The target was pyridoxamine 5'-phosphate oxidase from Synergistota.

Target sequence: MRRLQEREREIAATVLGLLETQHVGVLGTYGSGSPYCSLVGFSFEPGLERLYFATTRATRKYANLSETGRVALLVDNRANREEDLHEASALTAVGPVRELAGPERERAAAVHKARHPSLADFVDSPTTALLALDAERYFLVRRFQEVMVLEIAP

Starting minibinder sequence: DYLEAIKKVDLSGLSEEEKQTFYDLAEDLSYMKGYLDPEEYAAEAAVYLEQARKQSEKVYKALKEFLEIS

The two are predicted to dock like this:
């Protein structure tokens, strides 16, 4: 029991460290029978339960997430070098996604703008959706073949 | 900067699918520009331009205009 709780805290600390140090991730969406990967700037709540990203509503990522309501977000610290196979860390957060509106949108926008001040006008544009990923679990890969899972919501 | 560039690009001749592809590529490139050094960004932009050309000359021209503005 104690060892399992310590391991969960270590995994969570590593996940938080990646989220704190990285700014752009790869968003995985699915729609019309096809997966699609694209880039987003992200922000997050420190409890690891929720991540935010913004996109124009005219994009394929928006059409896909509107259709299927679930996404994956990959965040890593790789520089696409040979040593990355053994030294880098990557996480994938998975869960349902929803478009934010009203007071909840305003609170998330403040978090997102604090993380990405250069995106403030983009976030405030009427053509921009602000999305919340309600993280159900994180998959963490560290060192070659070290795979760990952190469950957030049942 | 991104919003200003997008406003200046003429998309009127593009189909809805072509517009979607344009927004996909332009948004990706705007995120890359923030986090890649200029030489790496230029290489990625060239790859994205060639992808656009293979799909639609209209998307290629729109994306090229976007890159010149931004």

All structures and binding changes described here were predicted by computation, and none was observed experimentally.

## Variant 1

According to the prediction, the D24Q/E27D/D28Y variant bound far worse than the starting design, which remained the template, or best design so far. No reliable complex was obtained. Originally, binder Asp24 and Glu27 formed salt bridges with target Arg60 and Lys61, respectively, while Asp28 hydrogen-bonded to the backbone of target Leu39. Neutralising two acids and shortening the third probably dismantled this network.

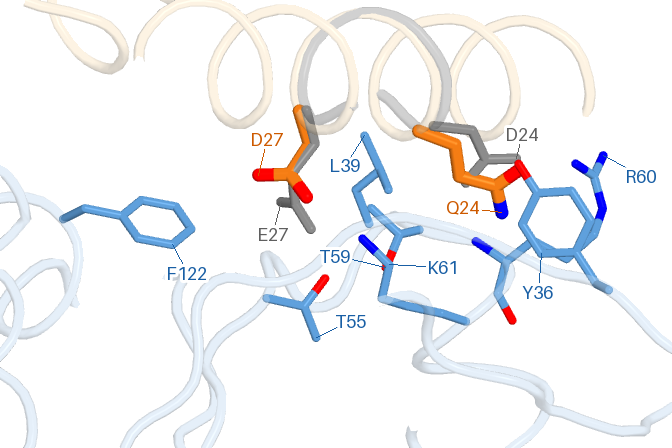
E27D and D24Q overlaid on the template's pose near target Tyr36, Thr55, Arg60 and Lys61, with old side chains gray, new ones orange and target residues blue. Here and below, any dashes link polar atoms that lie close in one sampled model; the description keeps to bonds found in a majority of the models.

## Variant 2

The Q20L/Y23H/S30M form performed better in the model and became the template. Binder Leu20 gave up the glutamine's hydrogen bond to target Arg60 but still lay against Thr59 and Arg60, while binder His23 touched target Thr59 as well as Ala58. Binder Ser30 had made no lasting contact, whereas Met30 reached target Leu119 and Phe122. Covering this hydrophobic patch plausibly helped, although no substitution was tested alone.

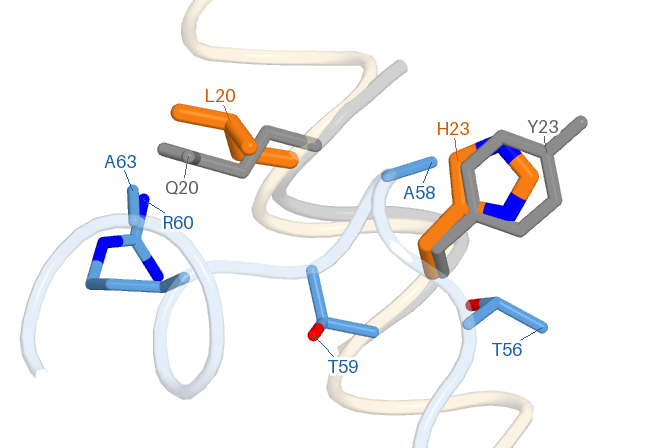
Q20L and Y23H beside target Ala58, Thr59 and Arg60.

## Variant 3

L3F, T21I and E27S together were expected to lower affinity and were discarded. In the binder's first helix, Phe3 added a contact with target Thr56. In the second, Ile21 exchanged a hydrogen bond to target Arg60 for packing against Tyr36 and Arg60. Binder Ser27, short and neutral, lost the glutamate's hydrogen bonds to target Thr55 and Thr56 and its salt bridge to Lys61. The added packing apparently could not compensate.

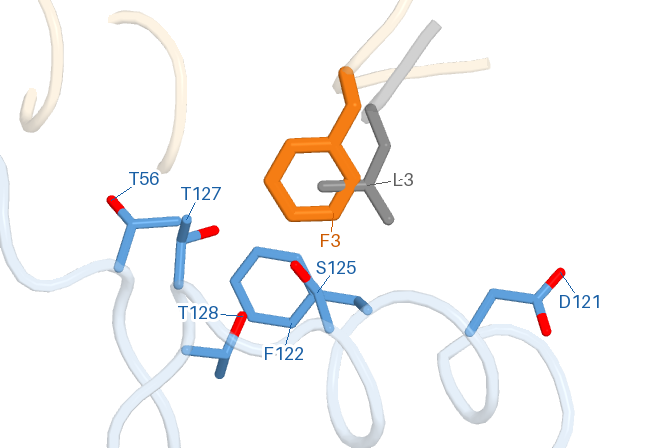
L3F near target Thr56, Phe122 and Ser125.

## Variant 4

The K19M/H23F/M30F variant was predicted to bind less tightly than the template and was dropped. Binder residue 19 only grazed target Ala58 in either form. Phe23 lost the histidine's contact with target Thr59, and Phe30 met the same target residues as methionine, Leu119 and Phe122. The rigid phenyl rings may have fitted less well, but the contacts changed too little to settle this.

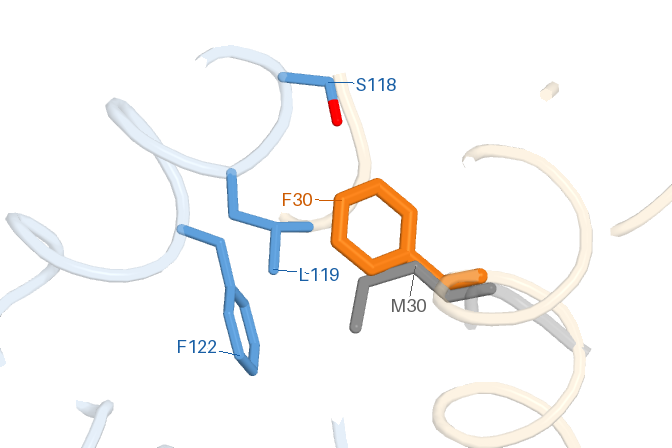
M30F beside target Ser118, Leu119 and Phe122.

## Variant 5

The model suggested that L3P with E27A severely hindered recognition, and the template was kept. No dependable pose emerged. Alanine could supply none of binder Glu27's bonds to target Thr55, Thr56 and Lys61. Proline, replacing a leucine that rested on target Phe122 and Ser125, may also have disturbed the first helix.

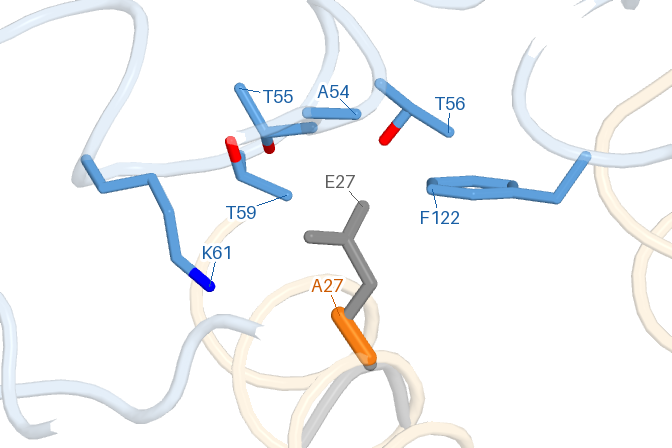
E27A near target Thr55, Thr56 and Lys61.

## Variant 6

The E17R/Y31D/Y35Q variant bound far worse in the prediction and was rejected. It could not be placed with confidence. In the template, binder Glu17 paired with target Arg60, which an arginine would be expected to repel. Binder Tyr31 covered target Leu39 to Gly41 and Leu119, while Tyr35 lay against target His23 and Val24 and hydrogen-bonded to His116. Smaller polar replacements probably left these surfaces uncovered.

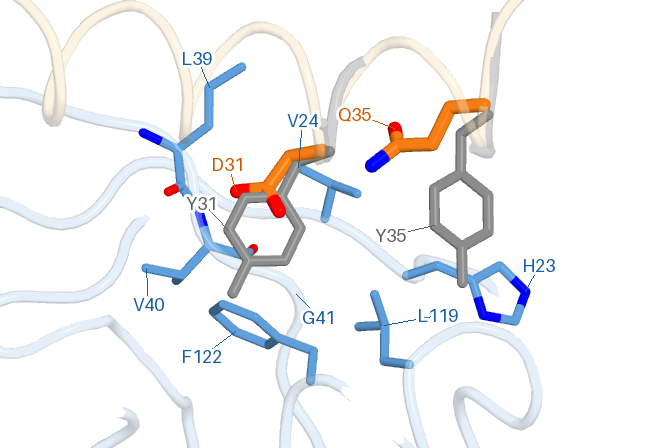
Y31D and Y35Q overlaid on the template's pose near target His23, Val24, Leu39 and Leu119.

## Variant 7

In the model, the L3F/I6V/L20Q form performed far below the template, which was retained. Again the pose was uncertain. Binder Leu3 had touched target Phe122 and Ser125, Leu20 had touched Thr59 and Arg60, and Ile6 had no persistent target contact. Since Phe3 and Gln20 had each appeared in well-defined complexes, the contacts did not explain so large a loss.

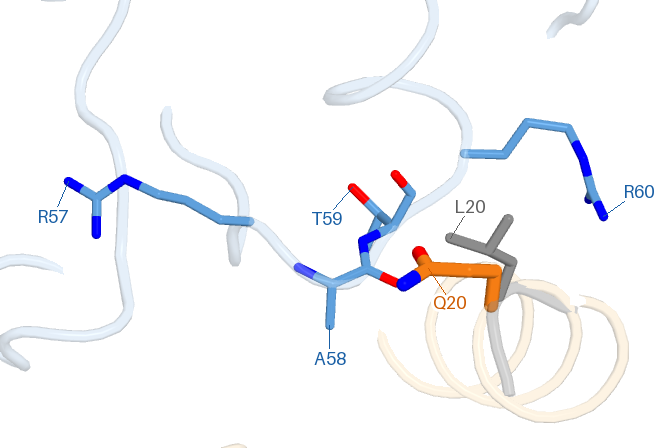
L20Q overlaid on the template's pose beside target Ala58, Thr59 and Arg60.

## Variant 8

Y2F, L20W and D28S were expected to reduce affinity and were not carried forward. Binder Phe2 kept the tyrosine's contact with target Phe122, and the bulky Trp20 extended beyond Thr59 and Arg60 to Ala63. Binder Ser28 still touched target Leu39 but lost the aspartate's hydrogen bond to its backbone, a possible cost that the wider reach of Trp20 did not offset.

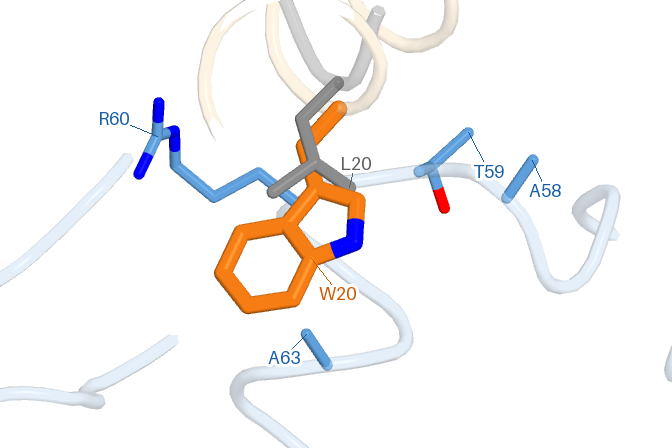
L20W near target Thr59, Arg60 and Ala63.

## Variant 9

The E17D/M32L variant was predicted to bind more tightly and was adopted as the template. Binder Asp17 kept the salt bridge to target Arg60 and added a backbone hydrogen bond with it, while Leu32 rested on target Leu39 as methionine had. Binder Asp24 also moved its salt bridge from target Arg60 to Lys61. The shorter acid may have suited this basic patch, though its effect was not separated from that of M32L.

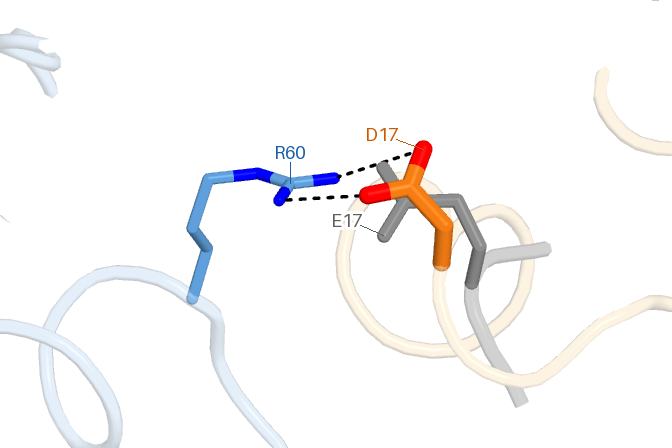
E17D beside target Arg60.

## Variant 10

The model indicated that D28I with Y35S greatly impaired recognition, so both were discarded. Binder Ile28 touched target Leu39 but, being nonpolar, lost the hydrogen bond to its backbone. Binder Ser35 only brushed target Val24, giving up the tyrosine's packing on His23 and its bond to His116. Either loss could have contributed.

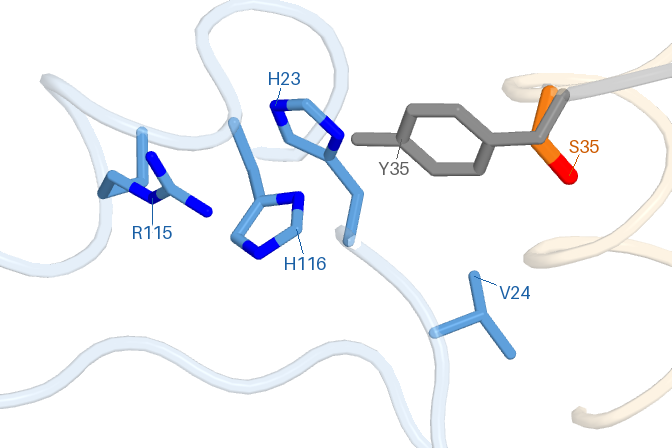
Y35S near target His23, Val24 and His116.

## Variant 11

According to the prediction, the Y2H/L25Y/G34A variant bound better, and it became the new template. Binder His2 retained the contact with target Phe122, Tyr25 skimmed target Tyr36 as leucine had, and Ala34 came lightly against target Ser118. Neighbouring binder Tyr35 gained packing on target His116. These modest changes did not clearly explain the gain, although alanine may have steadied the helix, which it generally favors more than glycine does.

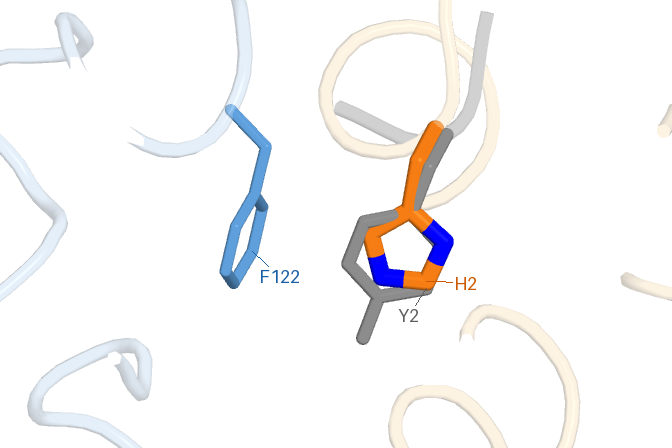
Y2H beside target Phe122.

## Variant 12

The L3F/H23Q/L36Q form performed worse in the model and was set aside. Binder Phe3 touched target Ser125 as well as Phe122, but the adjacent His2 lost its contact with Phe122, perhaps displaced by the larger ring. Binder Gln23 preserved the contacts with target Ala58 and Thr59, and binder loop residue 36 made no sustained target contact in either form.

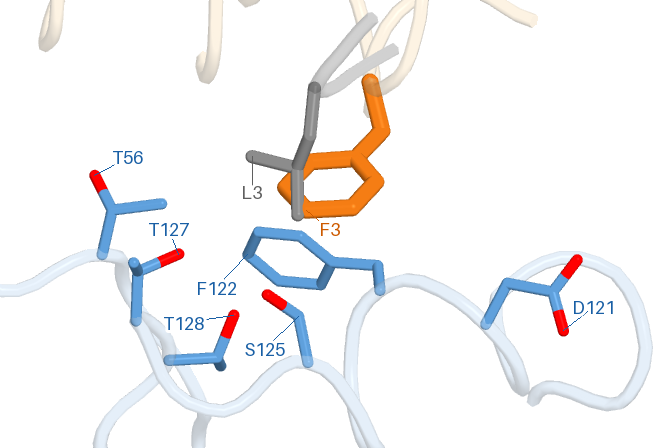
L3F near target Asp121, Phe122 and Ser125.

## Variant 13

L20I, H23N and E27R were expected to lower affinity sharply, leaving the template unchanged. No credible pose was found. Binder Leu20 and His23 had rested on the target's Ala58 to Arg60 segment, but the likelier cause was the charge reversal at Glu27, which would put a long cation where an acid had engaged target Thr55, Thr56 and Lys61.

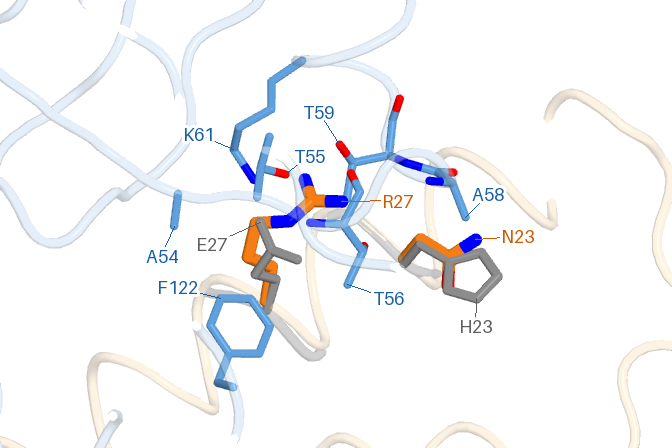
E27R and H23N overlaid on the template's pose near target Thr55, Thr56, Ala58 and Lys61.

## Variant 14

The H2L/D24E/D28N variant was predicted to bind far less tightly and was not kept. Binder Leu2 still met target Phe122, and Asn28 preserved the hydrogen bond to the Leu39 backbone. Binder Glu24 kept the salt bridge to target Lys61 and gained a bond to Ser38, but lost packing on Thr59 and Arg60. With so much preserved, the contacts poorly explained the drop; the length of residue 24 or the charge of residue 28 may have mattered.

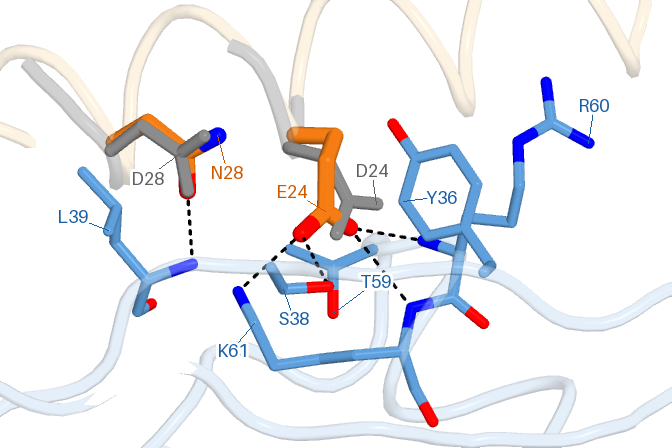
D24E and D28N near target Ser38, Leu39, Arg60 and Lys61.

## Variant 15

The model suggested that L3Q, L20S and D28Y strongly hindered recognition, and the template stood. Binder Gln3 left target Phe122 and hydrogen-bonded to Thr56 and Thr127, while the small Ser20 scarcely reached target Thr59 and Arg60. Binder Tyr28 touched target Leu39 without bonding to its backbone. The new polar contacts apparently did not make up for these losses.

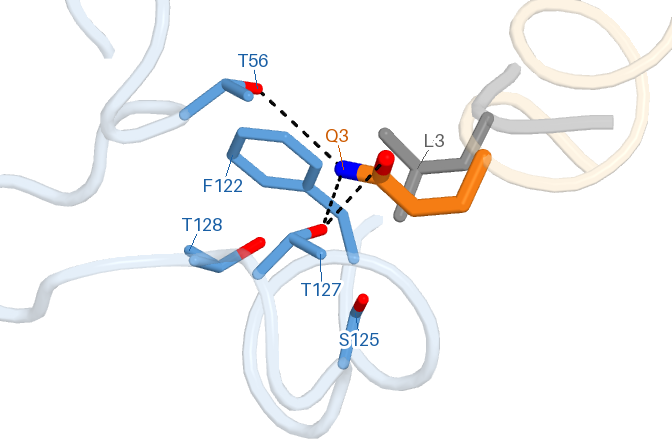
L3Q near target Thr56, Phe122 and Thr127.

## Variant 16

The D17K/D28I variant bound far worse in the prediction and was discarded. Binder Lys17 lost both the salt bridge and the hydrogen bond to target Arg60, consistent with repulsion between like charges. Binder Ile28 made only slight contact with target Leu39 and again lacked the backbone hydrogen bond.

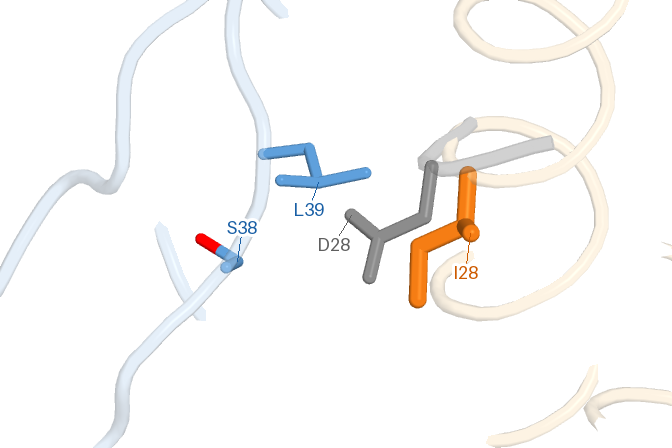
D28I beside target Ser38 and Leu39.

## What the target favored

Variant 11 was the best design overall, with a confidently modelled interface and far better predicted binding than the start. It carried Y2H, E17D, Q20L, Y23H, L25Y, S30M, M32L and G34A.

Final sequence: DHLEAIKKVDLSGLSEDEKLTFHDYAEDLMYLKAYLDPEEYAAEAAVYLEQARKQSEKVYKALKEFLEIS

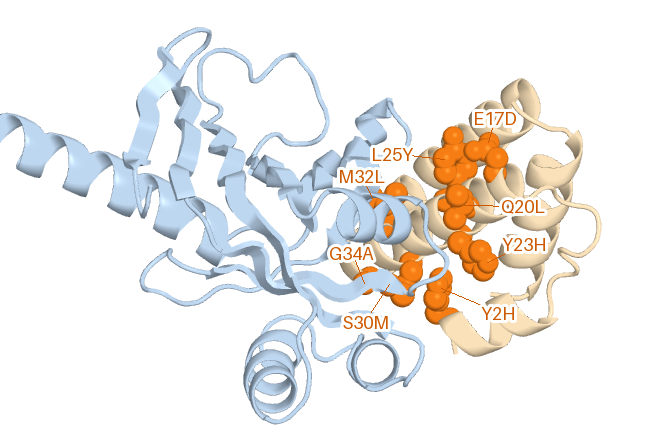
The final complex, with the target pale blue, the binder pale orange and side chains differing from the start shown as orange spheres.

Because substitutions always came in groups, preferences at single positions remained inferences. The predictions favored an acidic face on the binder's second helix: Asp17 at target Arg60, Asp24 at the Arg60 and Lys61 backbone and the Lys61 side chain, Glu27 at Thr55, Thr56 and Lys61, and Asp28 at the Leu39 backbone. Every variant altering binder position 24, 27 or 28 fared worse, even when the replacement was conservative.

Around these acids, the predictions favored binder Leu20 and His23 against target Ala58 to Arg60, Met30 on Leu119 and Phe122, and Leu32 on Leu39. They also favored large, hydrogen-bonding aromatics, with binder Tyr31 across target Leu39 to Gly41 and Tyr35 against target His23, Val24 and His116. From the first helix, binder His2 and Leu3 covered target Phe122. The predictions weighed against positive charge at binder positions 17 and 27, small polar replacements for Tyr31 and Tyr35, and extra aromatic bulk at positions 3, 20, 28 and 30.